Editing a minibinder against an RNA 2',3'-cyclic phosphodiesterase

Target, the RNA 2',3'-cyclic phosphodiesterase from Thalassovita: MSRGDLRLFVALDLPEALREALMEVQDGLGVGREVPEENMHVTLAFLDGQSAPVVDALHDMLSAIRMVPVRLTVKGLDLFGGRRSNLVAARVEKVPELTALQEKVAQAARMAGIDLPRRRFKPHVTLMRFAGAMSPEARDRIAAYMAARGDHALDGGEAISFSLYQSHLREGGPVYEALATYPLIVAG

Starting minibinder, 63 residues: MSREELFKLVQFAAFIFARAFPDREEAIREFEEWLKEKFAFYGVEDEELFQEYVRYFENYLDQ

Predicted complex (target, then binder):
């Protein structure tokens, strides 16, 4: 990452009620390191390190997005982290509004000059992290939880904003700072 | 581009450049280069306004 770069991502902001419900899921899982409530989000674009001029252009492009609030339904859990599978996340239902928003955000990033790989959009909220590969005991507990409760749908209400976040690495894990927040309202 | 729209870009840029470049002299140099490119892009030929925005950023850094 070059001098002066900011480590960034764009994410949909979660309603408080959904964050509280996801904390109950964290309690039920009881394994791994919990993602703090304030760090819960649905990533729309991971941008990595970007220069100040690019961030400014990106902000301009993101500010122009007009989208209605996005209904959030959480159903099921997934394991992420490649071969290590060191993340547990709640799966977010992919409704048309969410897909459309993600596409607009990705396009805004590309118009700002960011090289985003084209990937299948898999919306999720990361709940638990593991320092390395999960122990067999942790995997068994996650599997048991999923078998018992993992298909329950949680109505998370509506997301009414998305934000441009800077990621800071701290001793206790990542800290996210919203550099700008963009409302989701009826097309204006 | 209106002057109001241009100033909104400058305000956000000040916030970002200050974060990207902790060193004051480096931040000012990088901001000025960016501002020159923006003035050229939008066809703005106004040296007084350019200096006004540079002073704005300098004051921003001193807060």
């Amino acid at each position: 990452m070059s001098r002066g770069d900011l480590r960034l991502f764009v994410a949909l902001d979660l309603p408080e009620a959904l964050r509280e419900a996801l904390m109950e899921v964290q309690d039920g899982l009881g394994v791994g390191r919990e993602v703090p409530e304030e760090n819960m989000h649905v990533t729309l674009a991971f941008l990595d390190g970007q220069s100040a001029p690019v961030v400014d252009a990106l902000h301009d492009m993101l500010s122009a997005i007009r989208m209605v609030p996005v209904r959030l339904t959480v159903k099921g859990l997934d394991l992420f982290g490649g071969r290590r599978s060191n993340l547990v996340a709640a799966r977010v239902e992919k409704v048309p509004e969410l897909t459309a928003l993600q596409e607009k955000v990705a396009q805004a990033a590309r118009m700002a000059g960011i090289d985003l790989p084209r990937r299948r959009f898999k919306p999720h909220v990361t709940l638990m992290r593991f320092a390395g590969a999960m122990s067999p005991e942790a995997r068994d507990r996650i599997a048991a939880y999923m078998a018992a409760r993992g298909d329950h749908a949680l109505d998370g209400g509506e997301a009414i904003s998305f934000s441009l976040y800077q990621s800071h690495l701290r001793e206790g894990g990542p800290v996210y700072e919203a550099l700008a927040t963009y409302p989701l309202i009826v097309a204006g | 581009m209106s002057r109001e729209e241009l100033f909104k870009l400058v305000q956000f840029a000040a916030f970002i450049f200050a974060r990207a470049f902790p060193d004051r002299e480096e931040a000012i140099r990088e901001f000025e280069e960016w501002l020159k490119e923006k003035f050229a892009f939008y066809g703005v030929e106004d040296e007084e306004l350019f200096q006004e925005y540079v002073r704005y950023f300098e004051n921003y850094l001193d807060q």

The site centres on a helical stretch of the target, from A52 to S63, and takes in strand residues such as L6, Q166, E177 and L179, along with G4 in a loop. The binder approaches it with its first and second helices. All structures and binding outcomes here come from computation, and none has been measured. Each round edits the best design so far, called the template, and is judged against it.

Round 1. What happens if the binder changes from A to M at position 20? This alanine, at the end of the first helix, rests against target G4.

Result: The variant underperforms in silico by a wide margin, and the starting design remains the template. No reliable binding arrangement emerges. Alanine against glycine allows a very close approach, which probably leaves no room for methionine.

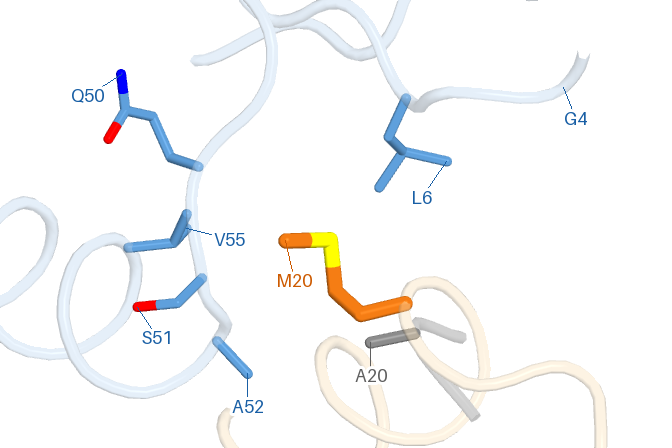
A to M at position 20 near target G4, L6 and A52, with the old side chain gray, the new one orange and target residues blue. Here and below, any dashes link polar atoms that lie close in one sampled model; only those that persist from model to model count as bonds in the text.

Round 2. How does the binder fare with F to K at position 12, F to M at position 21 and E to W at position 26? F12, in the first helix, lies against target D56, H59 and A180. F21, in the loop, touches target G4, and E26, in the second helix, grazes target R3.

Result: Predicted affinity is much lower, and the edits are dropped. The complex cannot be modelled with confidence. Losing the broad ring at position 12 is a plausible cause, but any of the edits could be responsible.

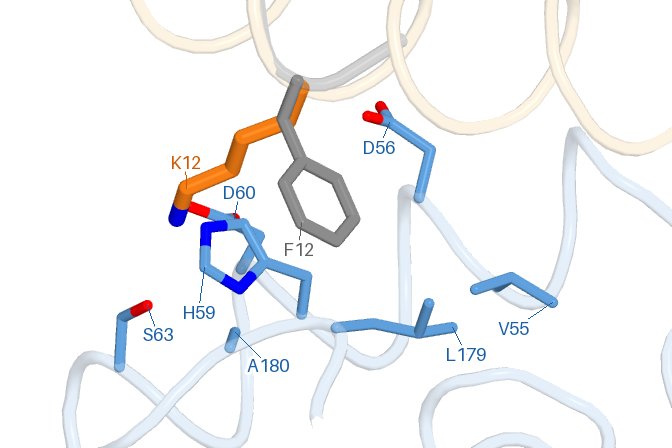
F to K at position 12, overlaid on the template's pose, with target D56, H59 and A180.

Round 3. What about L to R at position 9? This leucine in the first helix sits against target D60.

Result: The predicted effect is strongly positive, and this variant becomes the template. R9 keeps the contact with D60 and adds a salt bridge, although the backbone hydrogen bond from binder A13 to target D56 disappears. Arginine likely suits this spot because its long stem can pack as leucine does while its tip complements the acid.

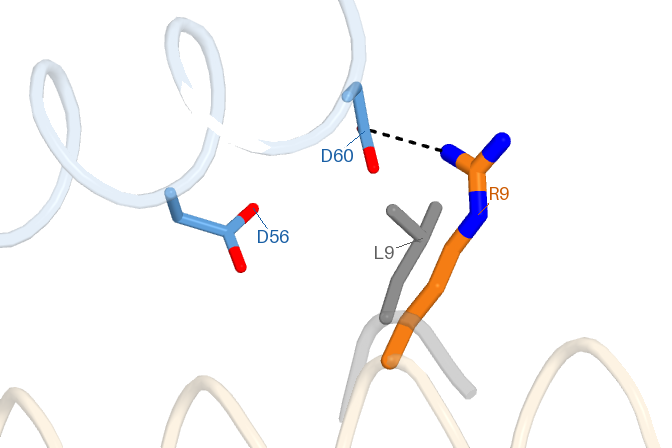
L to R at position 9, with target D56 and D60.

Round 4. Does K to E at position 8 make a difference? This lysine is also in the first helix and has no lasting contact with the target.

Result: Predicted affinity is essentially unchanged, so the template stays. E8 makes no lasting contact either. Reversing a charge seems to matter little when the side chain has no partner across the interface.

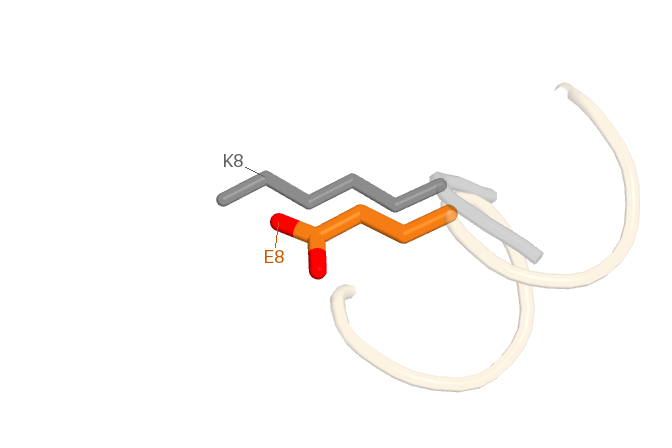
K to E at position 8, with no target residue close enough to be drawn.

Round 5. What follows from Y to F at position 42? The tyrosine, in the second helix, only brushes target D60.

Result: The variant ranks about level with the template and is not kept. F42 has no steady contact here, which suggests that the hydroxyl and its light touch on D60 contribute little.

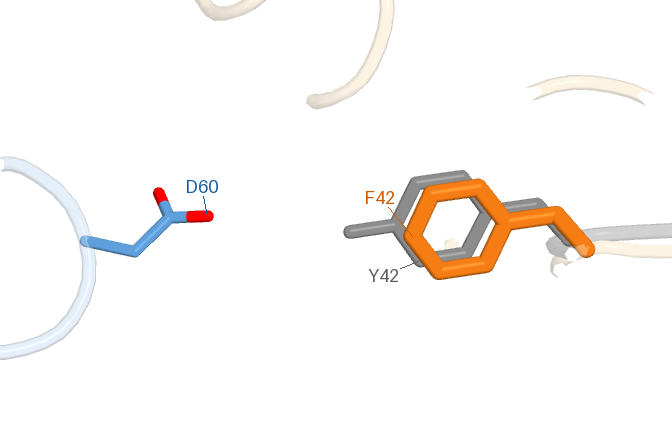
Y to F at position 42, with target D60.

Round 6. What does A to L at position 20 do? The template's alanine lies against target G4.

Result: The design ranks far lower and is set aside, with no dependable placement on the target. Branched leucine fares like flexible methionine, so bulk is the likely problem.

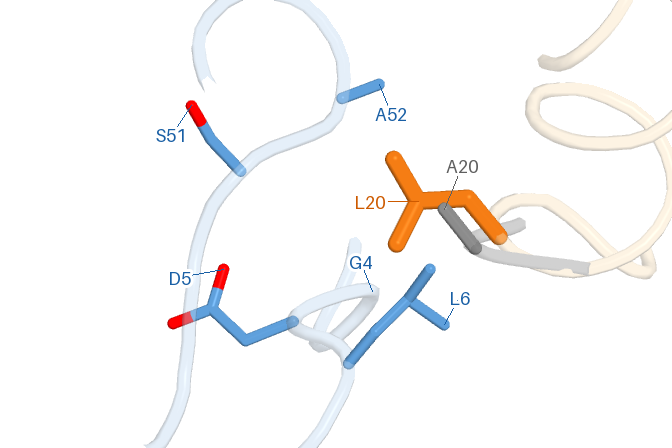
A to L at position 20, with target G4, L6 and A52.

Round 7. Where do A to V at position 13, F to A at position 17 and E to D at position 26 lead? In the first helix, A13 skims target D56 and F17 covers target A52 and P53. E26 now leans on target R3 and forms a salt bridge with it.

Result: The predicted effect is strongly negative, and the template stands. The modelled complex is too uncertain to show new contacts. Valine could crowd D56, alanine could leave A52 and P53 uncovered, and the shorter acid could fall short of R3. These possibilities cannot be separated here.

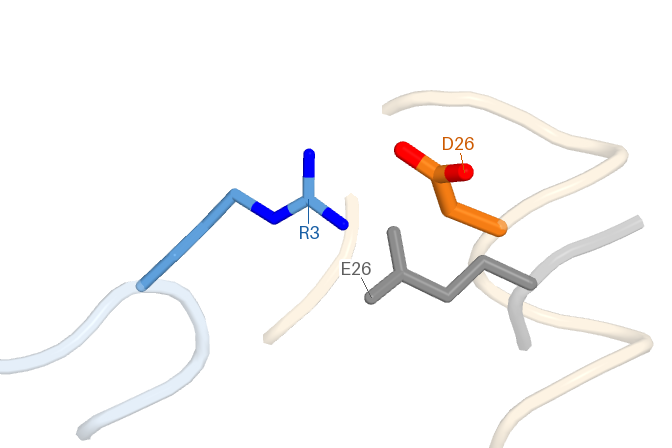
E to D at position 26, with target R3.

Round 8. What comes of I to W at position 16? This isoleucine in the first helix nestles among target L6, A52 and V55.

Result: The variant heavily underperforms in silico and is discarded. It finds no convincing position on the target. Both side chains are hydrophobic, so the likely issue is shape: a recess that accommodates isoleucine may be too small for a rigid double ring.

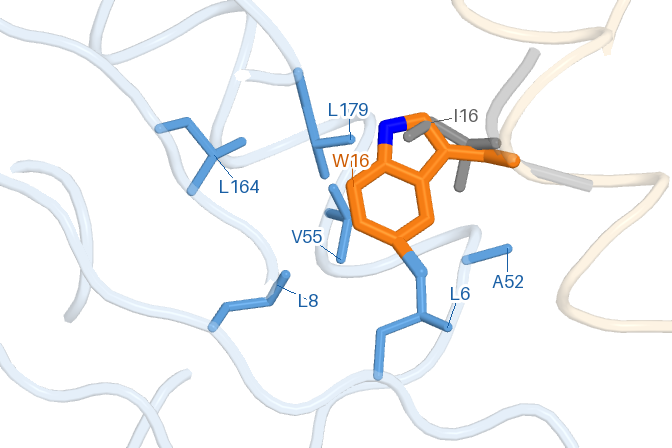
I to W at position 16, with target L6, A52, V55 and L179.

Round 9. How does the design respond to E to K at position 33? This glutamate in the second helix has no persistent partner on the target.

Result: The predicted effect is neutral, and the template keeps E33. Lysine finds no partner either. As at position 8, added or reversed charge seems to achieve little away from the target surface.

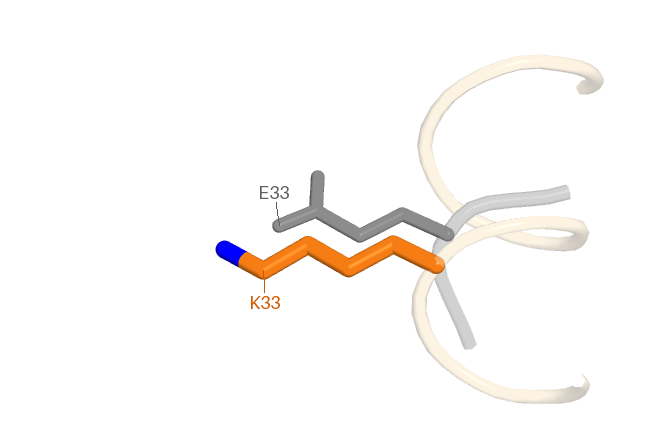
E to K at position 33, with no target residue near enough to be drawn.

Round 10. What if R to E at position 9 comes with F to Y at position 12? R9 forms a salt bridge with target D60, and F12 presses against target D56 and H59.

Result: Predicted affinity falls sharply, and neither edit is carried forward. No trustworthy complex is obtained. Glutamate would place a negative charge beside D60, making repulsion a reasonable explanation, though the added hydroxyl at position 12 may also interfere.

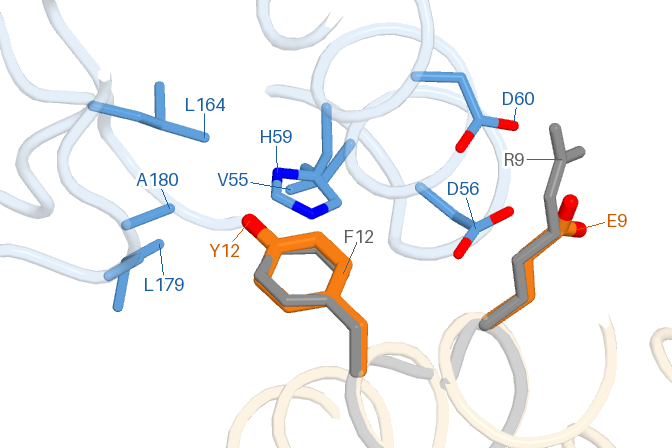
R to E at position 9 and F to Y at position 12, overlaid on the template's pose, with target D56, H59 and D60.

Round 11. And R to N at position 9, together with F to A at position 17? R9 pairs with target D60, while F17 lies over target A52 and P53.

Result: This pair ranks far lower than the template and is dropped, with its placement unresolved. Asparagine cannot make the salt bridge, and alanine offers much less nonpolar surface. Both variants carrying A17 fare poorly, but each has other edits, so the case for F17 is only suggestive.

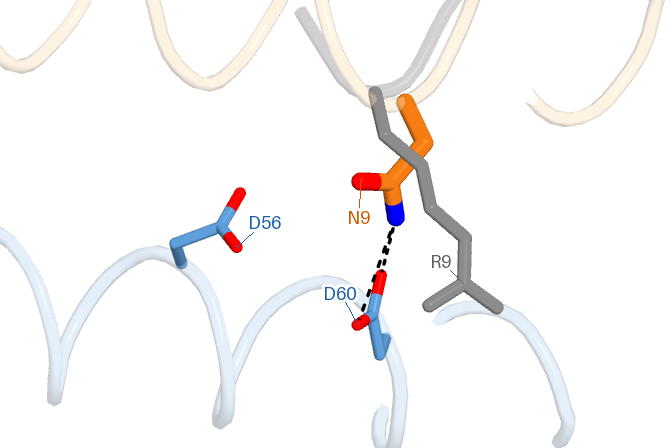
R to N at position 9, with target D56 and D60.

Round 12. What is the effect of D to E at position 23 with Y to W at position 42? D23, in the loop, has no stable contact with the target, and Y42 just reaches target D60.

Result: The variant outperforms the template in silico and replaces it. Neither E23 nor W42 touches the target steadily, so the contacts do not explain the gain, and neither edit can be credited alone.

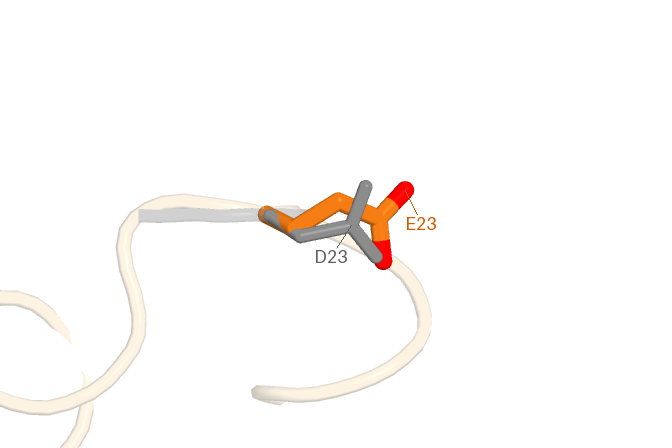
D to E at position 23, with no target residue within drawing range.

Round 13. What does W to R at position 34 bring? This tryptophan in the second helix rests on target P53 and D56.

Result: Predicted affinity is higher, and R34 joins the template. It lies along target P53, D56 and A57 and forms salt bridges with D56 and D60. Other contacts shift too: binder F12 gains target V55 and L179, binder R19 moves from L179 to L6, and binder I16 and F21 lose L6 and G4 respectively. The likely benefit is a side chain that bonds with the acids as well as lying against them.

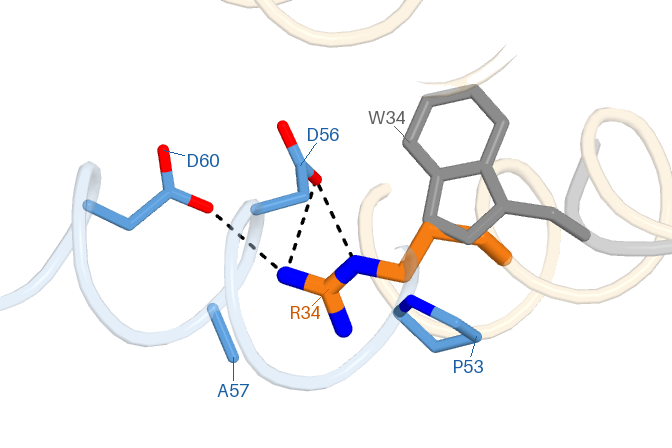
W to R at position 34, with target P53, D56, A57 and D60.

Round 14. How do F to M at position 15, A to S at position 20 and W to F at position 42 fare together? F15, in the first helix, contacts target L179, A20 meets target G4, and W42 has no steady partner.

Result: The design ranks higher and becomes the template. M15 keeps the contact with L179, S20 makes a hydrogen bond to the backbone of G4, and F42 settles against target D60. Binder I16 regains target L6, while binder K38 loses its packing against target D56. Serine is probably small enough to fit where methionine and leucine seem not to, but the gain belongs to the edits as a group.

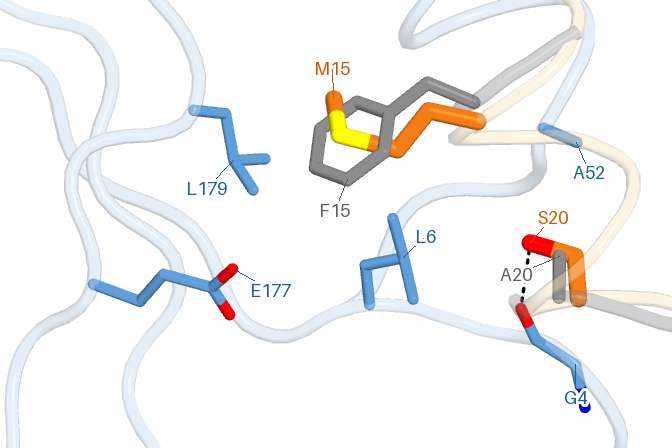
A to S at position 20 and F to M at position 15, with target G4, L6 and L179.

Round 15. What about F to Y at position 42? The phenylalanine now sits against target D60.

Result: Predicted affinity holds about steady, and F42 stays. Tyrosine keeps the contact and adds a hydrogen bond to D60. That bond may do little more than replace one with water, which agrees with the neutral reverse edit in round 5.

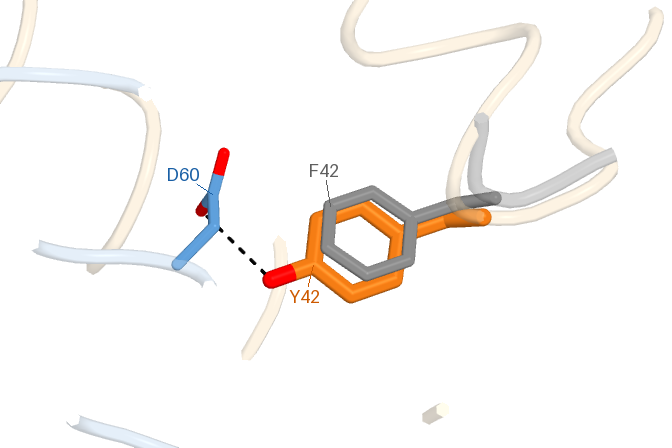
F to Y at position 42, with target D60.

Round 16. What happens with R to H at position 34? R34 lies against target D56 and A57, with salt bridges to D56 and D60.

Result: The two designs rank about equally, and the template keeps R34. H34 touches target P53 and D56 and hydrogen-bonds to D56, while binder E26 gains a salt bridge with target R3. A good polar bond to D56 may be enough here, or the contact with R3 may offset the lost salt bridges.

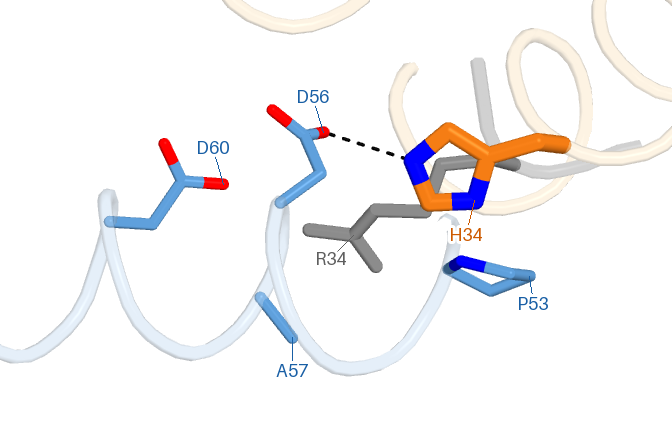
R to H at position 34, with target P53, D56, A57 and D60.

The best design is the template from round 14, which carries R9, M15, S20, E23, R34 and F42. It ranks far higher than the start in predicted binding, and its interface is modelled with confidence.

Final design: MSREELFKRVQFAAMIFARSFPEREEAIREFEERLKEKFAFFGVEDEELFQEYVRYFENYLDQ

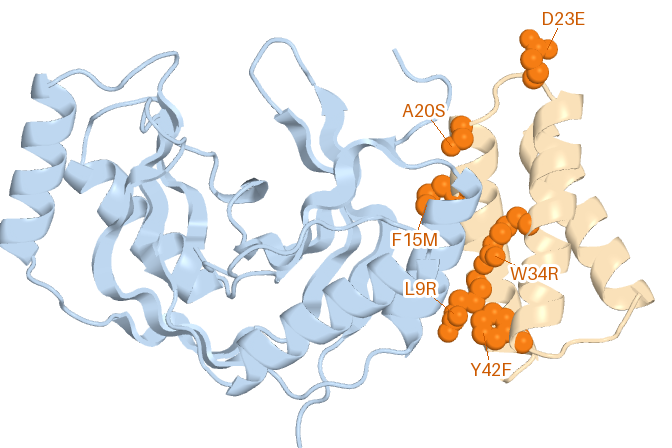
The whole final complex, with the target pale blue, the binder pale orange and side chains that differ from the start shown as orange spheres.

What does this target want from a binder? The predictions favor positive or hydrogen-bonding side chains facing its acidic D56 and D60. Arginine at binder position 9 has the clearest support. Arginine or histidine serves at position 34, and binder K38 also forms salt bridges with these acids in the final model.

Beside this polar patch, the predictions favor well-fitted nonpolar residues: binder I16 among target L6, A52 and V55, binder F12 across target V55, H59, L179 and A180, and binder F17 over target A52 and P53. The two phenylalanines are never edited alone, so their importance is less certain. Binder M15 covers target L179, and binder F41 meets target M61. Binder R19, never varied, bonds to target Q166 and E177. Position 20 calls for a small residue, alanine or serine, against target G4, while position 42 accepts phenylalanine or tyrosine about equally.

The predictions argue against bulk at position 20, tryptophan at position 16 and, more tentatively, giving up the positive charge at position 9 or the ring at position 17. Charge reversals at positions 8 and 33, which make no steady contact with the target, offer no predicted gain.